# Nanobody variants against a bacterial DUF2797 domain-containing protein

Target, a bacterial DUF2797 domain-containing protein: MIQGTLNKMKVEQGEKIQYSLYLNDQLINMNERIGSSFTMELTGAIFCLKCNSRTKTSFNQGFCYKCFLSAPECSQCIIKPELCEAHLGKGRDPQWEQDHHNQPHYVYLAASDAVKVGVTRDTQVPTRWIDQGASSAIIFAETPNRYEAGKIEVALKSFFTDKTNWRNMLKNQVDDSIDLISEKWNLETQLPREITDFITDDEEVHTFNYPVLSYPGQVNSISLEKVIRFTKVLVGIKGQYLIFEDGSVINLRKYGGYQVIIG

Starting nanobody (numbered sequentially, not by an antibody scheme): QLQLQESGPGLVKPSETLSLTCTVSGGSVDSNEAYWGWIRQPPGKGLEWIGHIDFDEETQYNPSLENRVTISVDTSKNQFSLKLSSVTAADTAVYYCARFDYDDDIVSHRGQGTLVTVSS

Predicted starting complex, target first:
Amino acid sequence: MIQGTLNKMKVEQGEKIQYSLYLNDQLINMNERIGSSFTMELTGAIFCLKCNSRTKTSFNQGFCYKCFLSAPECSQCIIKPELCEAHLGKGRDPQWEQDHHNQPHYVYLAASDAVKVGVTRDTQVPTRWIDQGASSAIIFAETPNRYEAGKIEVALKSFFTDKTNWRNMLKNQVDDSIDLISEKWNLETQLPREITDFITDDEEVHTFNYPVLSYPGQVNSISLEKVIRFTKVLVGIKGQYLIFEDGSVINLRKYGGYQVIIG
Amino acid sequence: QLQLQESGPGLVKPSETLSLTCTVSGGSVDSNEAYWGWIRQPPGKGLEWIGHIDFDEETQYNPSLENRVTISVDTSKNQFSLKLSSVTAADTAVYYCARFDYDDDIVSHRGQGTLVTVSS
């Protein structure tokens, strides 16, 4: 039995995605536990991942409210949305957004049962795609800041619907007919010059092989706050989810800061 | 194309419960790419975050409101809702439902807004 504070699992690309669970500073190899009984229990304590203070609530997947409001790694856009809506044409503060999101971003296409468009910092790939449980992804555009990426994202979303969901992802519902290279270049022909100047020449399609022995036909999420303790056979890991033999799943990303006991 | 539309009464009596629904079209409230939430703008003031709910129905609320607020989701209707209990004149505001991007918390979409007046 090992005790510690959870964080998002560490992911490493390989022949299969390699997952390690954080318990404070310890890393627990999770791939080795696939096929075995797994126990997790809440101690009742939650700690801020930034300041290590005990907290009642884990904001933004791991922070006390004070850190949530002030720490650079927490987005001010939730608390003060007026700072971050300029790409919606709402007359917000685009200068503030450029000043505070002034680092390279990628606009990407990711595939599963459908194609979706997203934005991420250039340092967040491929981890961002793995955390989403994407089957494949391609970089569409690169921009100097979040503001320009947001404008491209808005333009691209007119061609797609937001239909993918976590249940479909965990059932491994994948549309094998998706051709991300063709999608990228078809979209280029339909976009204005001020957007197409940011489109990269990159045609590399990233593919991801998750360590899952069997995918469930039905998916039921575990609420750790309600059950407190569970023991189940681990059959796979995809995205940031543990998948159990009975079709139950748990999203570990939601429990950042929670102190647990693992067996 | 994803769209958000608020619905609910525009007039609420003091001490009663304000109740709004947001209908999502062109997308899914089950998306693991989004939080779904409520923001408001009182007259002459800036926007104020009320709270949000994720695809696993976990909520986070503004601590100043948490004792009076409930946000819930109905996946069968592709809707999410706000209930704010024990309202006063200070709760008069334009209320917006919103989609927040899961990774960088940018408001990706926002409804047109609905004025709710708390008055006897």
């Amino acid at each position: 039995m090992i005790q510690g504070t959870l964080n998002k699992m560490k992911v490493e690309q390989g022949e299969k995605i390699q997952y390690s669970l954080y318990l404070n500073d310890q890393l627990i190899n999770m791939n080795e536990r696939i096929g075995s009984s797994f126990t997790m229990e809440l101690t009742g304590a939650i700690f801020c991942l930034k300041c290590n203070s005990r907290t009642k609530t884990s904001f933004n997947q791991g922070f006390c409210y004070k850190c949530f409001l002030s720490a650079p790694e927490c987005s001010q856009c939730i608390i003060k949305p007026e700072l971050c809506e300029a790409h919606l044409g709402k007359g917000r503060d685009p200068q503030w957004e450029q000043d505070h999101h002034n680092q390279p971003h990628y606009v990407y296409l990711a595939a599963s049962d459908a194609v979706k468009v997203g934005v991420t910092r250039d340092t967040q790939v491929p981890t961002r795609w793995i955390d989403q449980g994407a089957s494949s992804a391609i970089i569409f555009a690169e921009t100097p800041n979040r503001y320009e990426a947001g404008k491209i994202e808005v333009a691209l979303k007119s061609f797609f619907t937001d239909k993918t969901n976590w249940r479909n992802m965990l059932k491994n519902q994948v549309d094998d007919s998706i051709d991300l290279i063709s999608e990228k270049w078809n979209l280029e022909t339909q976009l204005p010059r001020e957007i197409t100047d940011f489109i990269t020449d990159d045609e590399e399609v990233h593919t991801f092989n998750y360590p899952v022995l069997s995918y469930p036909g039905q998916v039921n999420s575990i609420s750790l706050e309600k059950v407190i303790r569970f023991t189940k056979v681990l059959v796979g890991i995809k995205g940031q989810y543990l998948i159990f033999e009975d079709g139950s799943v748990i999203n570990l990303r939601k429990y950042g800061g929670y102190q647990v006991i693992i067996g | 194309q994803l769209q958000l539309q608020e619905s609910g009464p525009g007039l609420v009596k003091p001490s009663e419960t304000l109740s709004l629904t947001c209908t999502v079209s062109g997308g899914s409230v089950d998306s693991n790419e989004a939080y779904w939430g409520w923001i408001r703008q009182p007259p002459g003031k800036g926007l104020e975050w009320i709270g949000h709910i994720d695809f696993d129905e976990e909520t986070q609320y503004n601590p100043s409101l948490e004792n009076r607020v409930t946000i819930s989701v109905d996946t069968s209707k592709n809707q999410f809702s706000l209930k704010l209990s024990s309202v006063t004149a200070a709760d008069t505001a334009v209320y917006y439902c919103a989609r927040f991007d899961y990774d960088d918390d940018i408001v990706s979409h926002r409804g047109q807004g609905t004025l709710v007046t708390v008055s006897s």

All structures and effects on binding described here came from a predictive model and are plausible estimates, not measurements.

## The CDR1 loop

In trial 1, binder Glu33 to Tyr ranked about the same as the parent, the best design so far and here the starting sequence. Glu33 had formed a salt bridge with target Lys116 and rested against Gln132, whereas the tyrosine only grazed target Gln132 and Tyr241. Binder Asp104 also lost its salt bridge to target Arg146. The contacts did not explain why these losses were tolerated, and the parent was kept.

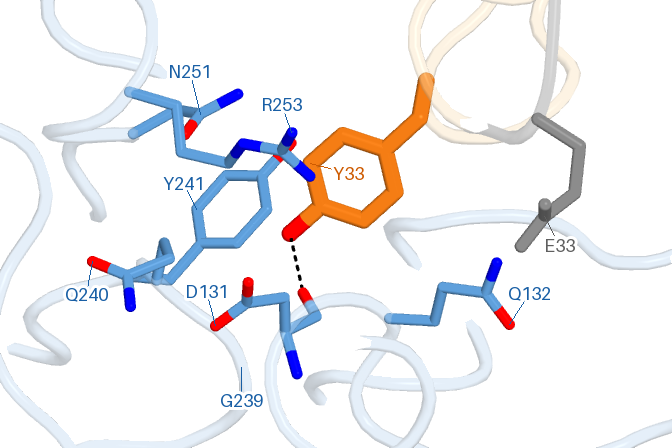
Binder Glu33 to Tyr near target Gln132 and Tyr241, with the old side chain in gray, the new one in orange and target residues in blue. Each close-up shows one of several predicted models, with close polar atoms joined by dashes; only those that persist from model to model count as bonds in the text.

Trial 2, binder Gly27 to Asp, had a neutral predicted effect and was not carried forward. A glancing contact with target Asp162 gave way to one with Lys163, and binder Arg99 lost its salt bridge to target Asp162. Position 27 appeared too peripheral for the added charge to find a firm partner.

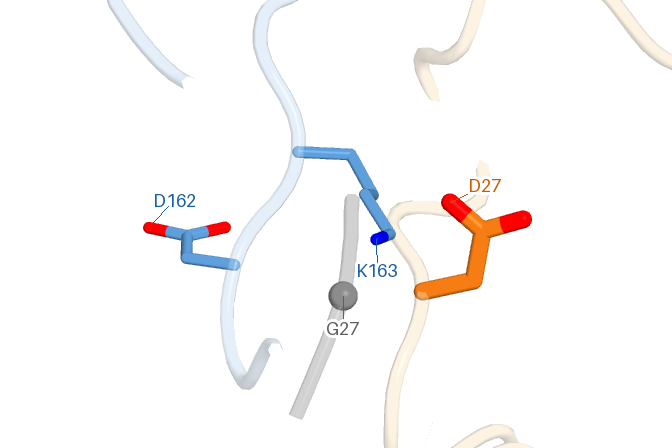
Binder Gly27 to Asp beside target Asp162 and Lys163.

## CDR3 and binder position 35

Binder Tyr102 to Trp, in trial 3, scored level with the parent, which was retained. Both side chains lay against target Gln61 and Arg253, and both residues hydrogen-bonded to Gln61. The larger indole also reached target Lys254, with no evident benefit.

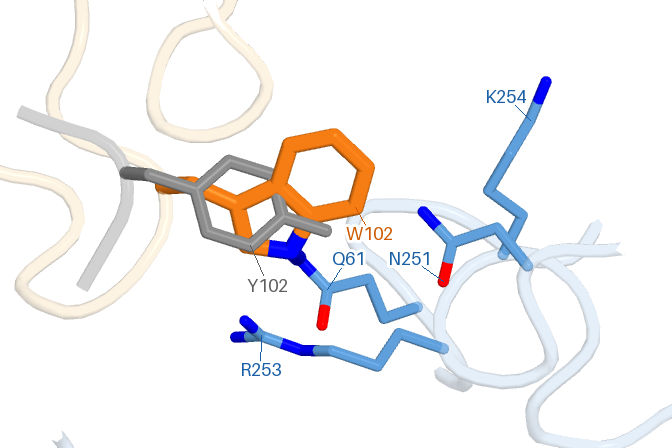
Binder Tyr102 to Trp among target Gln61, Asn251, Arg253 and Lys254.

Trial 4 changed binder Ile106 to Ser and left the ranking, and thus the parent, as it was. Isoleucine had contacted target Cys77, Cys84 and Arg146. Serine instead hydrogen-bonded to that arginine, while binder Leu47 gained contact with target Ile79. These gains may have offset the lost nonpolar surface.

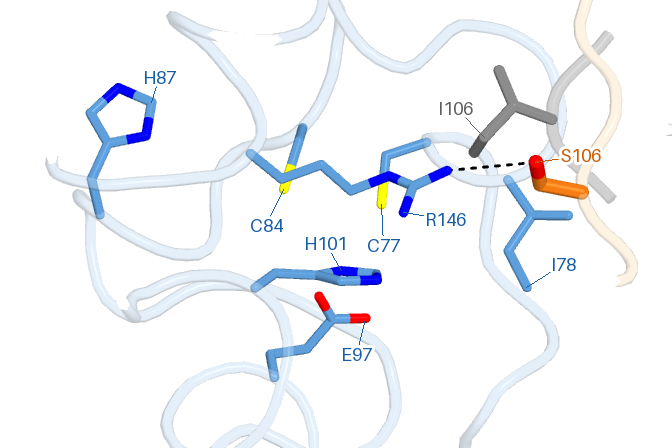
Binder Ile106 to Ser near target Cys77, Cys84 and Arg146.

Trial 5 combined binder Tyr35 to Asn with Phe100 to Arg; the calculation neither favored nor disfavored the pair, and it was set aside. The shorter Asn35 lost the hydrogen bond to target Gln61 and found no lasting partner. Arg100 preserved the contact with target Ile78 and added a hydrogen bond to target Asn60, as suits a long side chain with a polar tip. Binder Tyr102 lost contact with target Arg253. Gains and losses may have cancelled, but neither edit was tested alone.

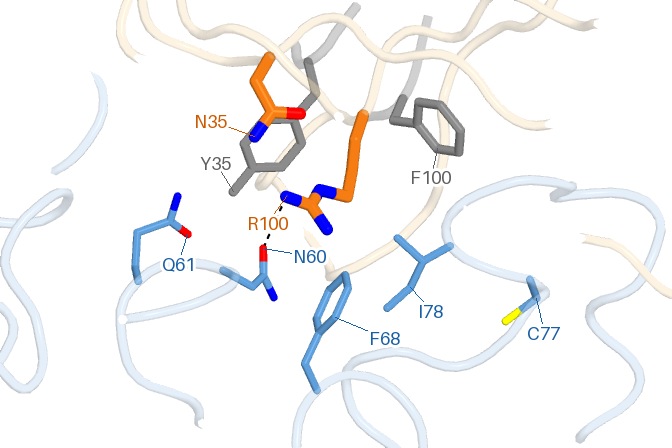
Binder Tyr35 to Asn and Phe100 to Arg near target Asn60, Gln61 and Ile78.

With binder Asp105 to Phe, the trial 6 variant was predicted to bind more tightly and became the parent. Aspartate had sat against target Ser75 without a salt bridge, whereas the phenyl ring met target Asn60 and Phe68. Replacing an unpaired charge with a ring beside another aromatic residue probably accounted for the gain. Elsewhere, binder Tyr102 gained a backbone hydrogen bond to target Gln61, and binder Asp101 was no longer close to the like-charged target Glu153, although binder Arg99 lost its salt bridge to target Asp162.

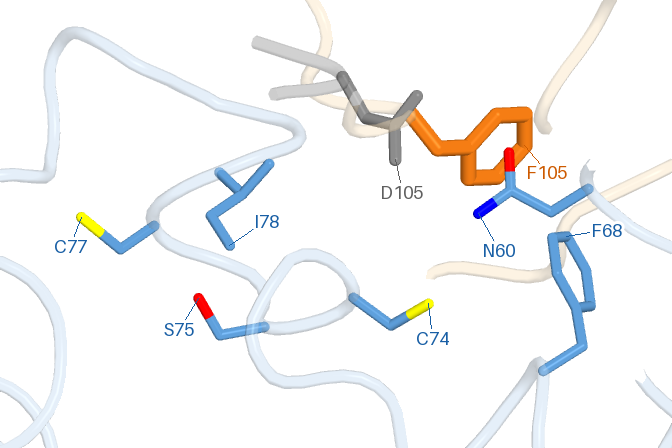
Binder Asp105 to Phe near target Asn60, Phe68 and Ser75.

## Around target Asp162, Trp166 and Arg167

Trial 7 paired binder Asn32 to Arg with Asp103 to Thr, scored far below the parent and was discarded. Arg32 stayed against target Trp166, reached Met169 and hydrogen-bonded to the target backbone at Gln132. Thr103 still touched target Arg128 but lacked the aspartate's salt bridges to Arg128 and Arg253, and binder Tyr102 also lost contact with the latter. Removing an acid from this basic patch was a plausible cause, though a penalty from the bulky, charged Arg32 could not be excluded.

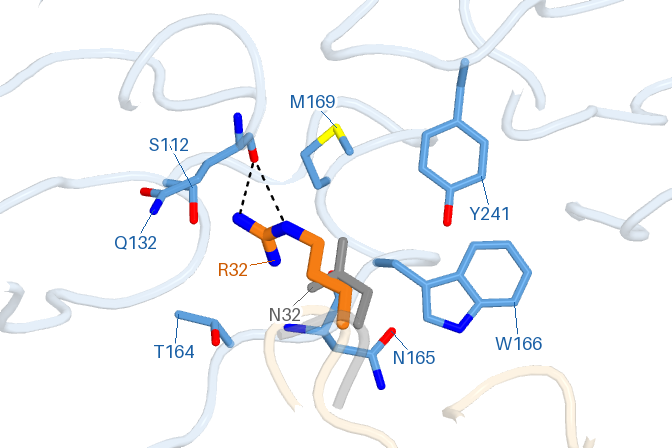
Binder Asn32 to Arg among target Gln132, Trp166 and Met169.

In trial 8, the binder's CDR2 edits Asp54 to Phe and Asp56 to Asn ranked worse and were not kept. Both aspartates had formed salt bridges with target Lys254, and Asp56 had hydrogen-bonded to target Ser221. Phe54 merely brushed target Asn251, and Asn56 only skimmed target Trp166 and Lys254. Binder Glu58 also lost a hydrogen bond to target Ser223. The decline probably reflected lost charge pairing around the lysine, with each edit's share unresolved.

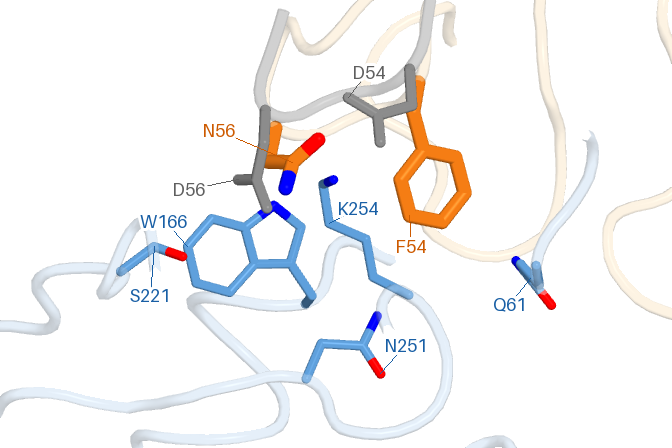
Binder Asp54 to Phe and Asp56 to Asn near target Ser221, Asn251 and Lys254.

Binder Asp30 to Tyr, in trial 9, made no appreciable difference to predicted binding, and the parent stood. A salt bridge to target Arg167 was exchanged for marginal contact with target Trp166, suggesting that this ion pair contributed little.

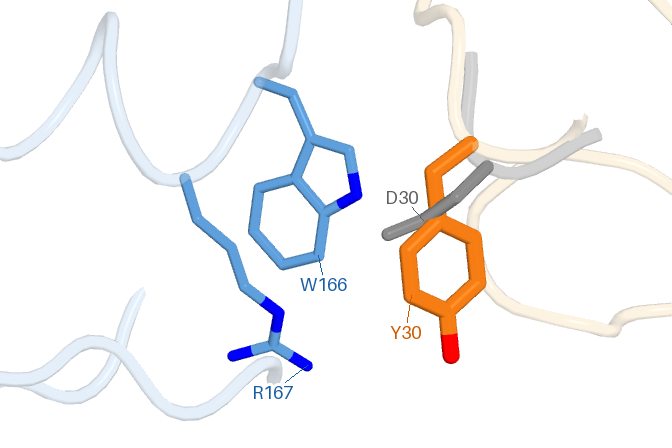
Binder Asp30 to Tyr beside target Trp166 and Arg167.

Trial 10, binder Ser28 to Gln, ranked alongside the parent and was not adopted. Serine had no persistent target contact in this parent, and glutamine only just reached target Asp162. The nanobody shifted, bringing its Leu47 against target Pro81, while its Asp30, Asp56 and Glu58 lost polar links to target Arg167, Ser221 and Ser223, respectively. The calculation apparently had no preference between these arrangements.

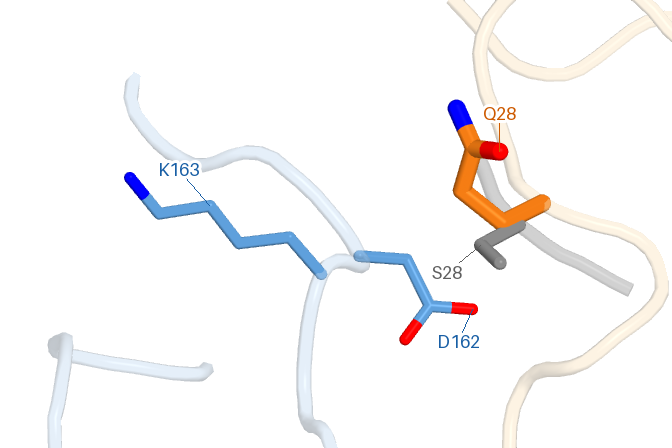
Binder Ser28 to Gln beside target Asp162 and Lys163.

## The target's Phe59–Gln61 loop and Lys254

Trial 11 joined binder Tyr35 to Lys with Phe55 to Tyr; the predicted effect was neutral, and neither was retained. Lys35 maintained the hydrogen bond to target Gln61. Tyr55 remained against target Trp166, touched Lys254 and hydrogen-bonded to target Tyr241 and Asn251, as its added hydroxyl would allow. Binder Tyr102 also reached target Lys254, but binder Glu33 and Asp103 lost packing against target Lys116 and Arg128, respectively, perhaps balancing the gains.

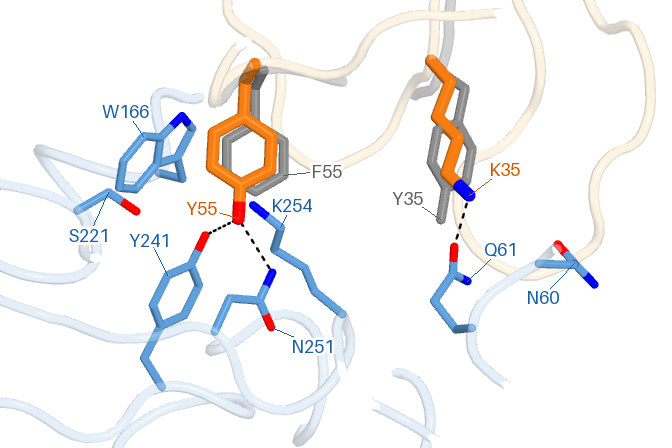
Binder Tyr35 to Lys and Phe55 to Tyr near target Gln61, Trp166, Tyr241 and Asn251.

In trial 12, binder Tyr102 to Phe together with Ile106 to Arg was favored by the calculation, and both edits entered the parent. Phe102 kept the backbone hydrogen bond to target Gln61 and the packing against Gln61 and Arg253, and added target Lys254, so the hydroxyl seemed dispensable. Ile106 had lain against target Glu73 and Arg146 in this parent; Arg106 lay along target Ile78, despite a potentially repulsive approach to target Arg146.

In the same variant, binder Phe55 met target Ser221, and target Lys226 gained a backbone hydrogen bond with binder Asp56 and a salt bridge with binder Glu57. Binder Gln60 lost its hydrogen bond to the backbone of target Asn60. The added CDR2 contacts may have contributed, and neither edit could be credited alone.

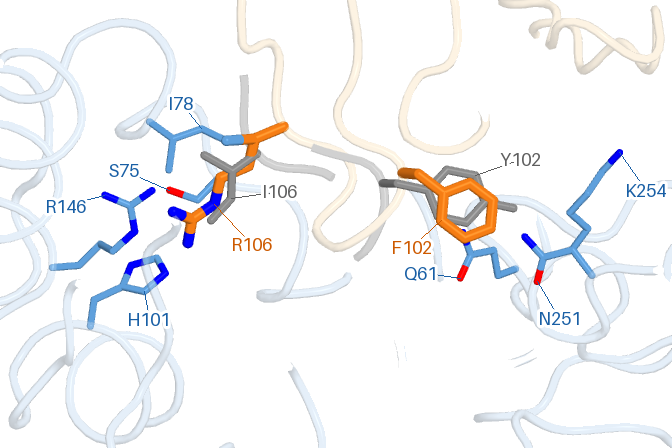
Binder Tyr102 to Phe and Ile106 to Arg near target Gln61, Ile78, Arg146 and Lys254.

Trial 13 changed binder Gln60 to Ala, scored above the parent and replaced it. Glutamine had contacted target Thr57 and Phe59 and hydrogen-bonded to the target backbone at Ser58; alanine kept only the Phe59 contact. Binder Asp56 meanwhile settled against target Ser223, and binder Glu58 gained a hydrogen bond to the backbone of target Glu225, while binder Asp103 lost packing against target Arg128. The smaller side chain may have let CDR2 seat more closely.

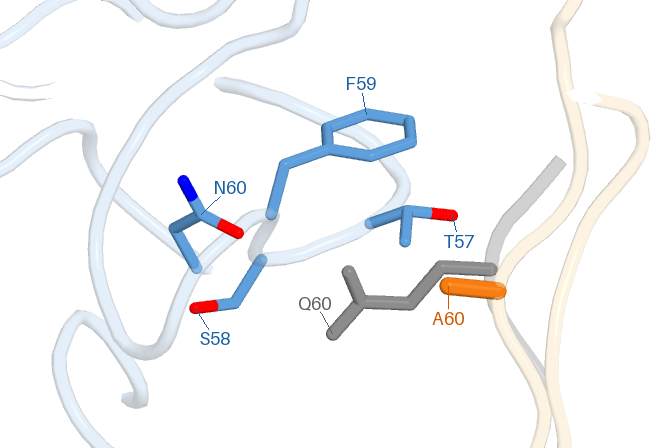
Binder Gln60 to Ala beside target Thr57, Ser58, Phe59 and Asn60.

With binder Asp54 to Tyr, the trial 14 variant was predicted to bind more weakly, and the parent was kept. The ring rested on target Lys254 but could not reproduce the salt bridge. Hydrogen bonds from binder Tyr35 to target Gln61 and from binder Asp56 to target Ser221 also disappeared. Together with trial 8, this suggested that a small acid suited position 54 better than an aromatic ring.

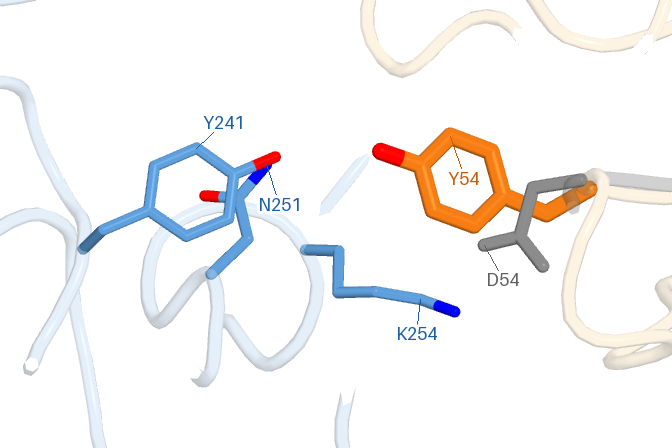
Binder Asp54 to Tyr near target Tyr241, Asn251 and Lys254.

## The interface as a whole

The best design, from trial 13, carried Gln60 to Ala, Tyr102 to Phe, Asp105 to Phe and Ile106 to Arg. It ranked far better than the start, and its interface was predicted with confidence.

Final nanobody: QLQLQESGPGLVKPSETLSLTCTVSGGSVDSNEAYWGWIRQPPGKGLEWIGHIDFDEETAYNPSLENRVTISVDTSKNQFSLKLSSVTAADTAVYYCARFDFDDFRVSHRGQGTLVTVSS

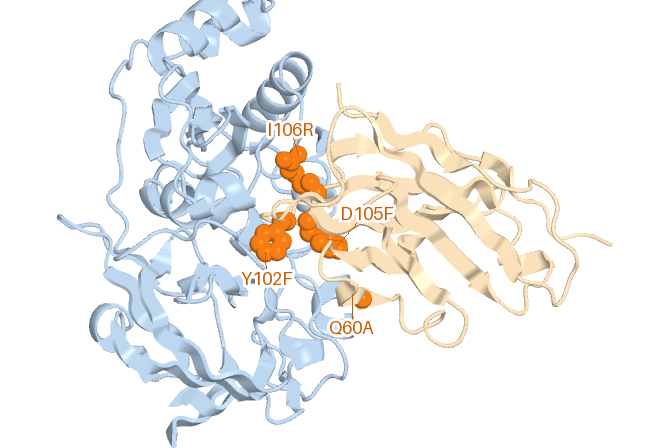
The final complex, with the target in pale blue, the binder in pale orange and side chains that differ from the start as orange spheres.

The predictions favored an acidic CDR2, with binder Asp54, Asp56 and Glu58 around target Lys254 and binder Glu57 paired with target Lys226. In CDR3, binder Asp103 and Asp104 likewise met target Arg253 and Arg146. Aromatic side chains supplied much of the packing: binder Phe55 against target Trp166, binder Phe102 against target Gln61 and Arg253, and binder Phe105, preferred over aspartate, against target Asn60. Alanine was preferred over glutamine at binder position 60, opposite target Phe59, whereas binder Arg106 was tested and favored only together with Phe102.

Binder positions 27, 28, 30, 33 and 35 tolerated the substitutions tried without predicted gain, so not every modelled salt bridge or hydrogen bond mattered. The calculation argued against an aromatic residue at binder position 54, with or without loss of the Asp56 charge, and most strongly against combining Arg32 with Thr103. Every disfavored variant had removed a binder acid facing target Arg253 or Lys254.